Side-chain changes in a minibinder against an AMMECR1 domain-containing protein

The target is a bacterial AMMECR1 domain-containing protein, or possibly one domain of it.

Target sequence: MLKTEQKKLLIKIARDSIASELFDSPLMLPAITDKELLEPRGAFVTLKIKGSLRGCIGTFVTNKPLIEVVSDMAIQAAFHDPRFKPLSPDEFKAIEIEISVLSPLKEISSIEEIEVGTHGIYIIKGPYGGVLLPQVAVEYGWDRIQFLDQTCIKAGLYPGCWKDPDTKILIFSAEIFDETCNQSKGCQ

Starting binder sequence: GFLLVFDDDLNWYLKDEDDPDNLLSPRSPEGRRLIALAAAPGAPEEPLTPREYRYYRALLAIRAQQ

The two are predicted to dock like this:
């Protein structure tokens, strides 16, 4: 679990990365020696303006340190999310940044390892793949079986695909926080 | 290298780690063409641009892992 100062630094990295790209200035990150921030971790960066989605890009698997992933995903969310135009300088002061830091994906051997409300599910079978975030199961009131079935459907498969011997089931968790870190429960 | 990235609806994209400015959507005309070429037996009959070739090679690597 990340500490408040680590979360604040990741938010600063995301914001400074976007600013550097917008204003063609060198990215001036402080020297980072924090081992947890240098470990390879997946992350998502979400940008909102007045509560509405403005961009969101992330990755689950990477060899890159978490600080680099956050910087990269911030740039992707701001400028390269195909659903939105590149962020303009006028929009920069209005953005609200949220970061989701993911645990490493863990391939499971038993569905009892899945904790509804804690884990997301990533299903892979041949060329098909799909993922659902932990909060989706809570929002819909799904039990473990329903969550698995729905993740199969998300992957373009069928309910029960998770029973097939060639299906990989992976779990992950997310720690979510935003710029109101000390004012938000997500900072904990 | 290449990285799989996702939006908040968890649609995937392919990111070239050596070219910061673009994602390849598998749903775009360019992406669909390159996926079809990577799925076909043999090498493409027409030359690929350097950008197209990098994505084509990445798509071949993803297919080979399956």
């Amino acid at each position: 679990m990340l500490k408040t100062e680590q979360k604040k630094l990741l938010i600063k990295i995301a914001r400074d990365s976007i600013a550097s790209e917008l204003f063609d200035s060198p990215l001036m990150l402080p020297a980072i020696t924090d081992k947890e921030l240098l470990e390879p971790r997946g992350a998502f960066v979400t940008l909102k303006i007045k509560g509405s989605l403005r961009g969101c890009i992330g990755t689950f698997v990477t060899n890159k340190p978490l600080i680099e992933v956050v910087s990269d995903m911030a740039i992707q969310a701001a400028f390269h999310d195909p659903r939105f135009k590149p962020l303009s300088p006028d929009e920069f002061k209005a953005i609200e940044i949220e970061i989701s830091v993911l645990s490493p994906l863990k391939e499971i051997s038993s569905i009892e390892e899945i904790e509804v409300g804690t884990h997301g599910i990533y299903i892979i079978k041949g060329p098909y793949g799909g993922v659902l975030l932990p909060q989706v199961a809570v929002e819909y009131g799904w039990d473990r079986i329903q969550f698995l079935d729905q993740t199969c459907i998300k992957a373009g498969l069928y309910p029960g695909c998770w029973k097939d011997p060639d299906t990989k089931i992976l779990i992950f968790s997310a720690e979510i926080f935003d710029e109101t870190c000390n004012q938000s429960k997500g900072c904990q | 290298g290449f990285l799989l990235v996702f939006d908040d609806d968890l649609n995937w994209y392919l990111k070239d780690e050596d070219d910061p400015d673009n994602l390849l959507s598998p749903r775009s005309p360019e992406g669909r063409r390159l996926i079809a070429l990577a799925a076909a037996p043999g090498a493409p009959e027409e030359p690929l641009t350097p950008r197209e070739y990098r994505y084509y090679r990445a798509l071949l690597a993803i297919r080979a892992q399956q």

Every structure and outcome here is computed, and none rests on a binding measurement.

1. The first candidate changes the binder's F to L at position 6 and L to F at position 10, and the pair is expected to hurt. In effect, an aromatic ring moves from the first strand to the second. Neither this candidate nor the starting sequence can be placed reliably on the target, so contacts offer no explanation. The starting sequence remains the working design.

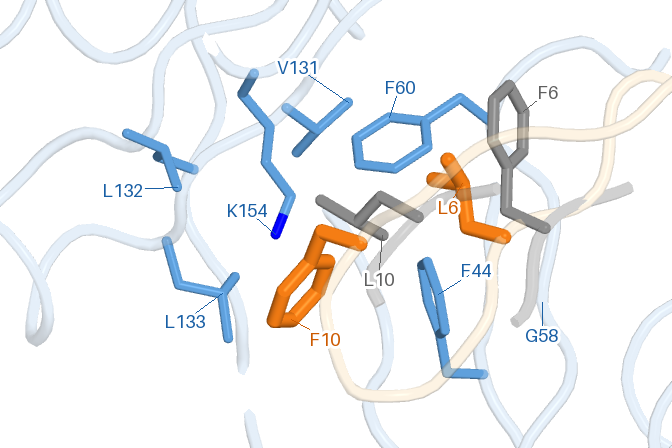
Binder F to L at position 6 and L to F at position 10, with old side chains in gray, new ones in orange and target residues, including F44, F60 and V131, in blue. These views use one predicted model apiece and draw its polar contacts as dashes; the text follows the consensus of the predictions, so the two can differ.

2. With F to W at position 6 and D to Y at position 7, the predicted effect is negative. The first strand gains aromatic bulk and loses a negative charge. The binding geometry stays uncertain, so neither change can be singled out, and both are dropped.

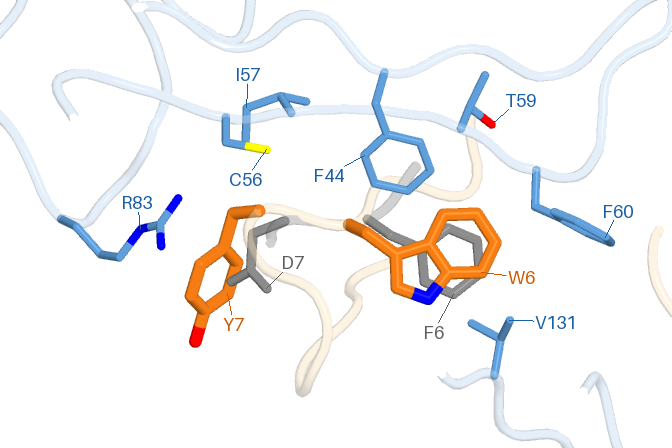
Binder F to W at position 6 and D to Y at position 7, near target F44, F60 and R83.

3. Changing L to Q at position 3 and F to T at position 6 is expected to hurt. Both mutations put polar side chains in place of hydrophobic ones on the first strand, but there is no dependable model of the complex in which to judge them. The working design stays as it is.

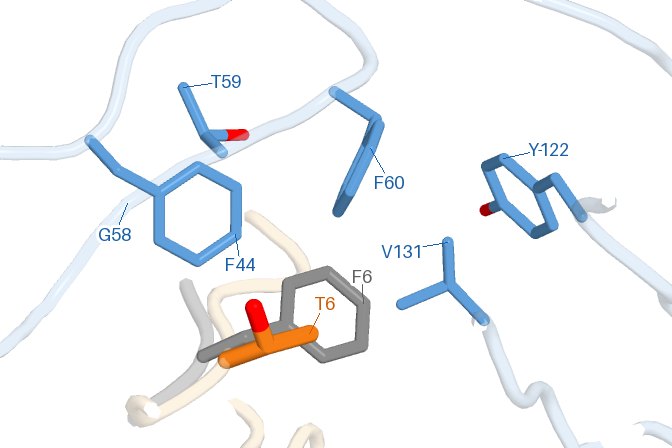
Binder F to T at position 6, beside target F44, F60, Y122 and V131.

4. This candidate combines F to L at position 6 with L to V at position 10, and its predicted effect is negative. Both side chains shrink while staying hydrophobic, and the binder's placement is still unresolved. Every candidate so far replaces binder F6 and is rejected, which suggests that its ring matters, although it never changes alone.

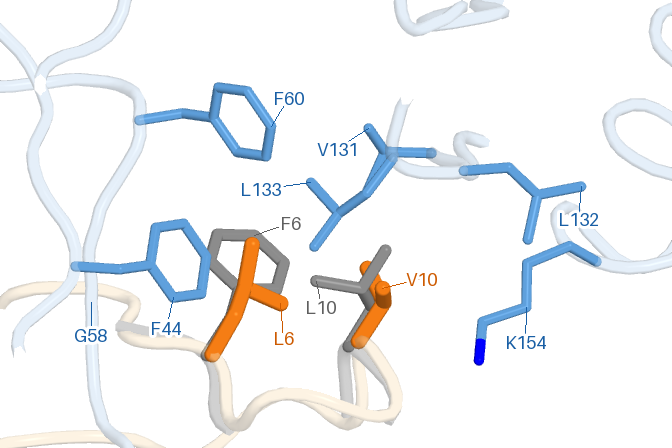
Binder F to L at position 6 and L to V at position 10, with target F44, F60, V131 and L133.

5. K to R at position 15 and I to L at position 35 are together expected to help greatly. The binder now takes up a well-defined position. On its second strand, R15 lies against target H80 and hydrogen bonds to target Q76 and the H80 backbone. On its first helix, L35 rests on target P127 and Y128. Arginine's flat, donor-rich tip may suit this polar patch better than lysine's amine, and leucine may fit the rings better than isoleucine, which branches nearer the backbone. The credit cannot be divided, and both mutations enter the working design.

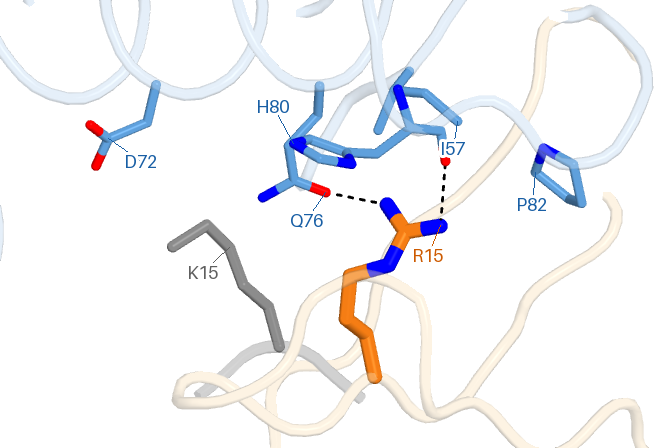
Binder K to R at position 15, near target Q76, H80 and P82.

6. For N to S at position 11 with L to V at position 35, the predicted effect is strongly negative. In the working design, second-strand N11 hydrogen bonds to target K154, while L35 covers target P127 and Y128. The shorter replacements may fail to reach these partners, but the candidate has no reliable placement to confirm that, and it is discarded.

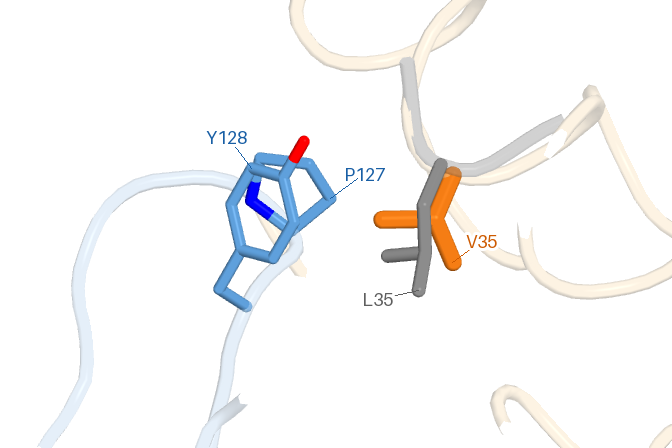
Binder L to V at position 35, beside target P127 and Y128.

7. A candidate carrying L to K at position 35, R to L at position 63 and Q to G at position 65 is expected to hurt badly. Beforehand, R63 on the binder's second helix hydrogen bonds to target Y122 and the P127 backbone, and lies along I124, G126 and P127. Binder Q65 has no lasting partner. Afterward, the complex is no longer well defined. Leucine cannot make arginine's side-chain hydrogen bonds, lysine brings charge to a hydrophobic contact, and glycine can loosen a helix, so any of them could contribute. None is kept.

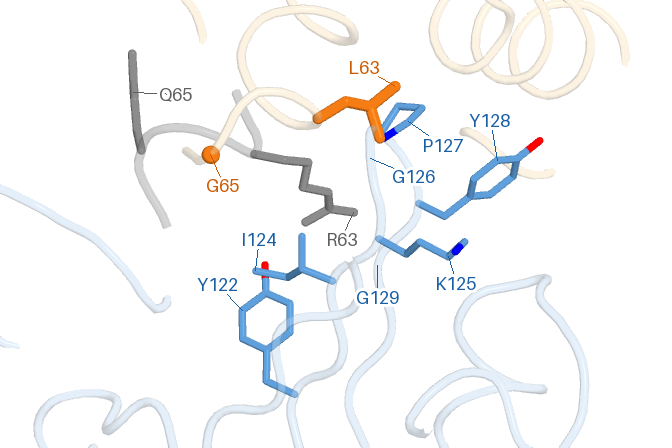
Binder R to L at position 63 and Q to G at position 65, laid onto the earlier design's pose near target Y122, I124 and P127.

8. Next come V to G at position 5 and A to Y at position 39, with a large negative predicted effect. The working design sets first-strand V5 against target I57 and first-helix A39 against target P127 and Y128. Glycine removes the side chain at one site, and tyrosine may overcrowd the other. The candidate finds no convincing fit and is set aside.

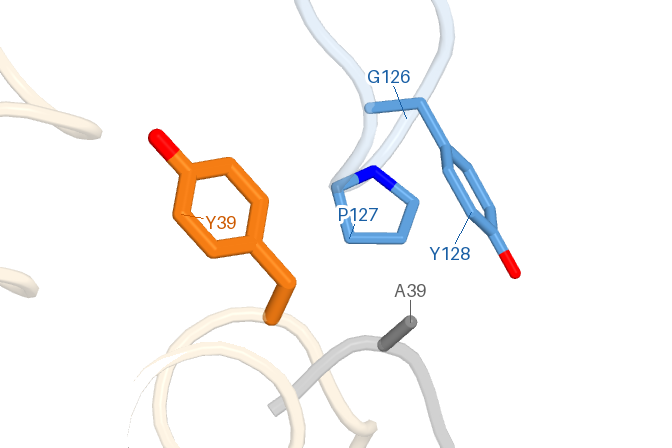
Binder A to Y at position 39, with target G126, P127 and Y128.

9. Mutating L to A at position 4 and F to W at position 6 is expected to hurt. Position 4 still hydrogen bonds to target T59 through its backbone. Binder W6 keeps phenylalanine's contacts with target F44, F60, Y122 and V131 and the backbone bond to G58, and also touches T59. Elsewhere, binder V5 reaches target M73, but binder W12 loses its hydrogen bond to the target G129 backbone. The larger ring may shift the strands, although the trimmed leucine could also matter. Despite the added contacts, the working design keeps L4 and F6.

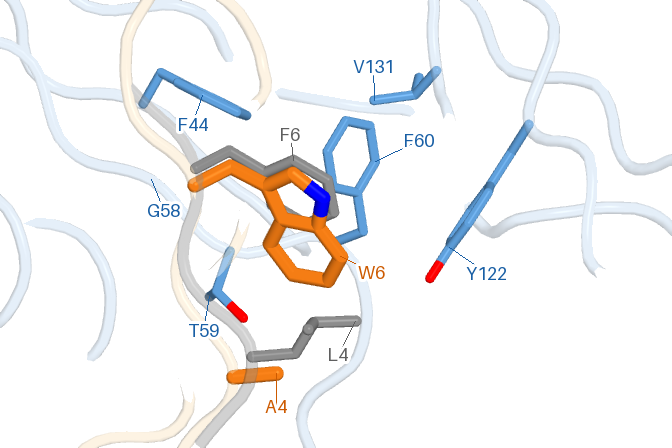
Binder F to W at position 6 and L to A at position 4, near target F44, T59, F60 and Y122.

10. The predicted effect of L to Q at position 3 with L to Y at position 10 is positive. Binder L3 only grazes target T59, M73 and Q76, whereas Q3 hydrogen bonds to D72 and Q76, so an amide seems better matched to this polar face of a target helix. Binder Y10 stays against target F44, F60, V131 and L133 but leaves L132. Binder R15 also settles against target Q76, while binder N11 loses its bond to target K154. Both mutations carry forward. Q3 also appears in candidate 3, a reminder that a rejected pair says little about each member.

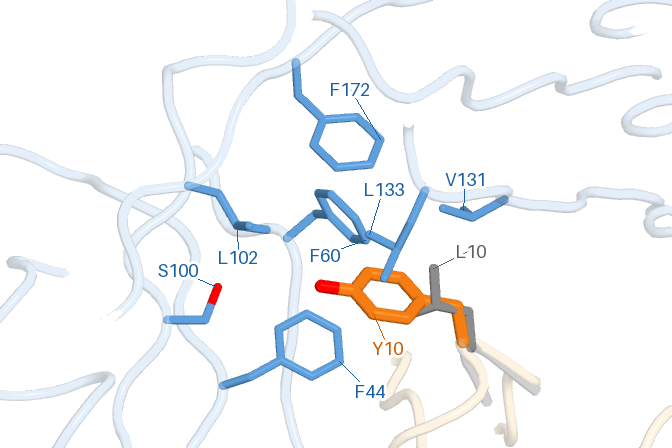
Binder L to Y at position 10, among target F44, F60, V131 and L133.

11. L to F at position 4, paired with A to Y at position 39, is expected to hurt severely. The working design has a backbone hydrogen bond from L4 to target T59 and holds A39 against target P127, while the candidate cannot be positioned with any certainty. Both candidates containing Y39 end this way, which points to crowding there, though each includes another mutation. The pair is dropped.

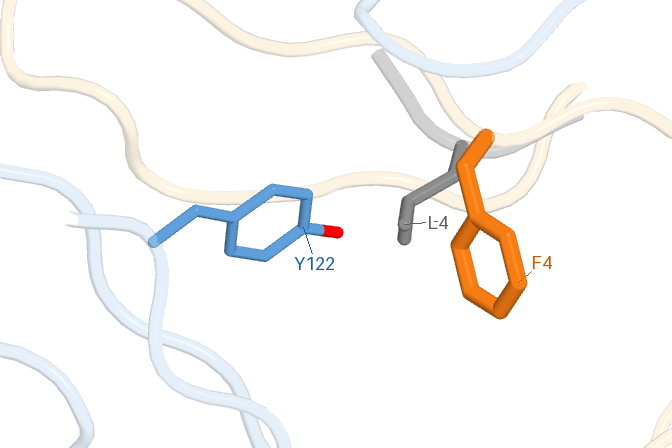
Binder L to F at position 4, with target Y122.

12. Y to M at position 10 and D to N at position 21 are expected to help. Binder M10 meets the same target residues as tyrosine does, namely F44, F60, V131 and L133, and loop residue N21 preserves the hydrogen bond to target H80 without the charge. The bond from binder N11 to target K154 returns, and binder R63 and Q66 gain contact with target G129 and Y122, respectively. Flexible methionine may seat the strand more comfortably in this hydrophobic patch, but its effect is not isolated. Both mutations join the working design.

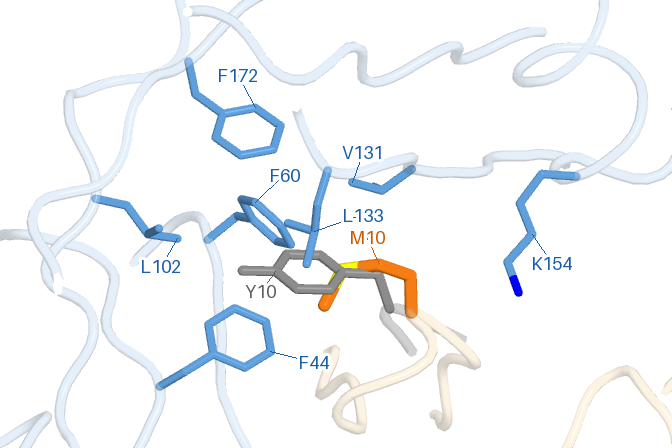
Binder Y to M at position 10, near target F44, F60, L133 and K154.

13. When R to K at position 63 accompanies Q to M at position 65, the predicted effect is sharply negative. Binder K63 retains neither arginine's hydrogen bonds to target Y122 and the P127 backbone nor its packing along that stretch. Binder M65 loses glutamine's faint touch on target V61. The links from binder W12, A38 and Q66 to target G129, P127 and V61, respectively, also go, despite small gains elsewhere. Positive charge alone seems insufficient at position 63, and the working design stands.

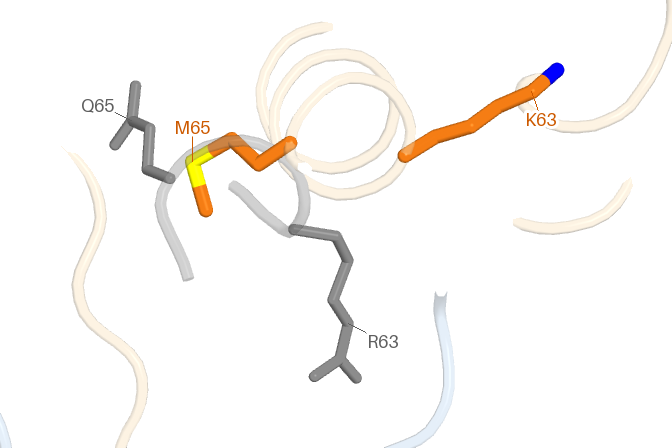
Binder R to K at position 63 and Q to M at position 65, with the old binder laid onto the new pose and no target residue close enough to draw.

14. Changing D to V at position 9, Y to L at position 13 and E to Q at position 17 is expected to hurt a great deal. Loop position 9 keeps its backbone bond to target K154, and second-strand position 13 still meets target P82. Neutral Q17, also in a loop, gives up the salt bridge to target K64. Farther away, binder R63 loses its hydrogen bonds and its contact with target I124. The damage may therefore be partly indirect, and none of these mutations is retained.

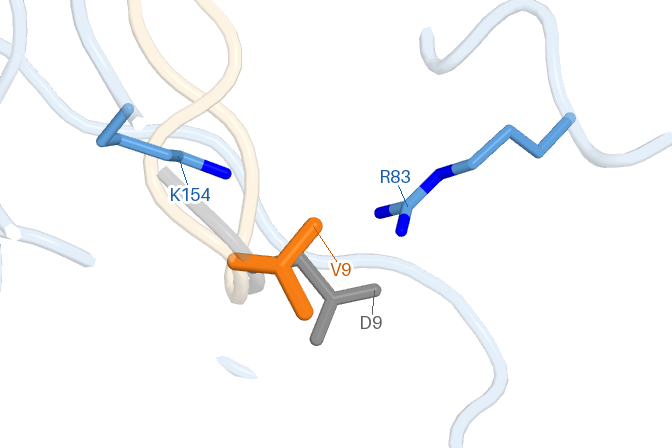
Binder D to V at position 9, beside target R83 and K154.

15. This candidate has L to V at position 4, V to A at position 5 and R to L at position 15, and the predicted effect is strongly negative. The backbone bond to target T59 survives, but binder A5 only brushes target I57 and G58. Binder L15 touches target Q76 without hydrogen bonding and loses H80. Binder W12 and L35 also lose their hold on target G129 and on P127 and Y128. New contacts, including a salt bridge from binder D9 to target R83, apparently cannot compensate, so the working design is unchanged.

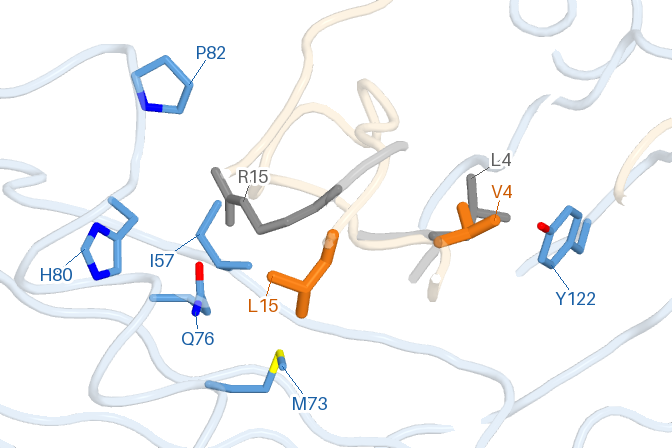
Binder R to L at position 15 and L to V at position 4, with target I57, Q76 and H80.

16. Together, P to W at position 20, N to Q at position 21 and Q to K at position 65 are expected to help. Binder loop residue P20 touches only target H80, whereas W20 spreads across D72, I75, Q76 and H80. Binder Q21 trades the hydrogen bond to target H80 for a glancing contact, and K65, like glutamine, hardly reaches target V61. Tryptophan's broad ring covering the target helix is a plausible explanation, though no candidate tests it alone. All three mutations are kept.

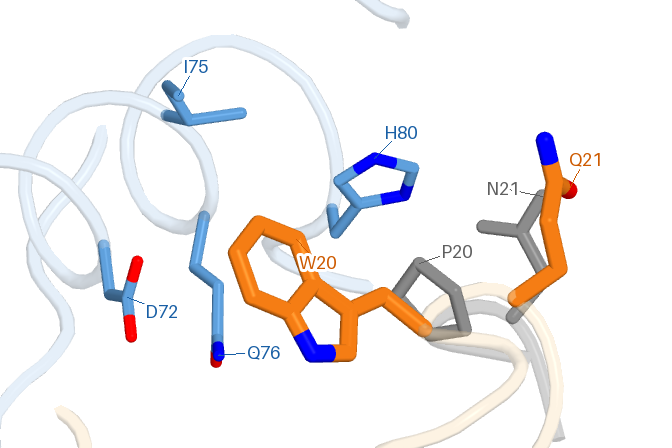
Binder P to W at position 20 and N to Q at position 21, near target D72, I75, Q76 and H80.

Candidate 16 is the best design overall, with a well-defined modelled interface and a large predicted advantage over the start. Its new residues are Q3, M10, R15, W20, Q21, L35 and K65.

Final binder sequence: GFQLVFDDDMNWYLRDEDDWQNLLSPRSPEGRRLLALAAAPGAPEEPLTPREYRYYRALLAIRAKQ

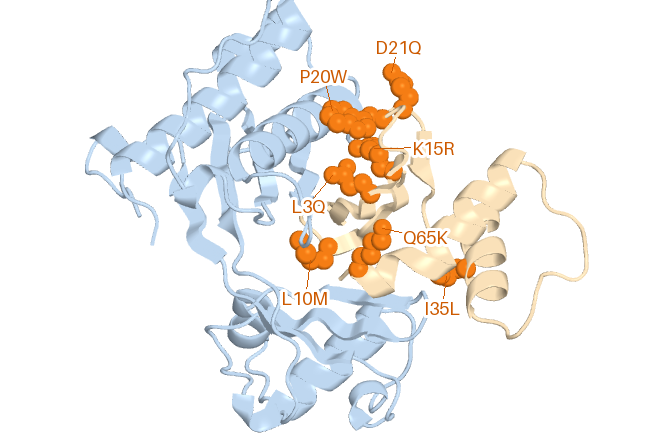
The whole final complex, with the target in pale blue, the binder in pale orange and side chains that differ from the start as orange spheres.

Against this target, the predictions favor a binder strand that hydrogen bonds through its backbone to target G58 and T59, with hydrophobic side chains alongside: V5 on target I57, and F6 and M10 on the patch around target F44, F60 and V131. Near target Q76 and H80, they favor hydrogen-bonding side chains such as binder Q3 and R15, plus a broad aromatic at position 20. The binder's acidic D7 and D8 pair with target R83, and its N11 bonds to target K154. Along target Y122 to G129, the preferred binder residues are leucine at 35, a small side chain at 39 and arginine at 63.

The predictions disfavor candidates that replace binder F6, shrink V5, shorten or charge L35, put tyrosine at 39, or give up arginine at 15 or 63. Because every candidate combines mutations, each of these preferences remains an inference.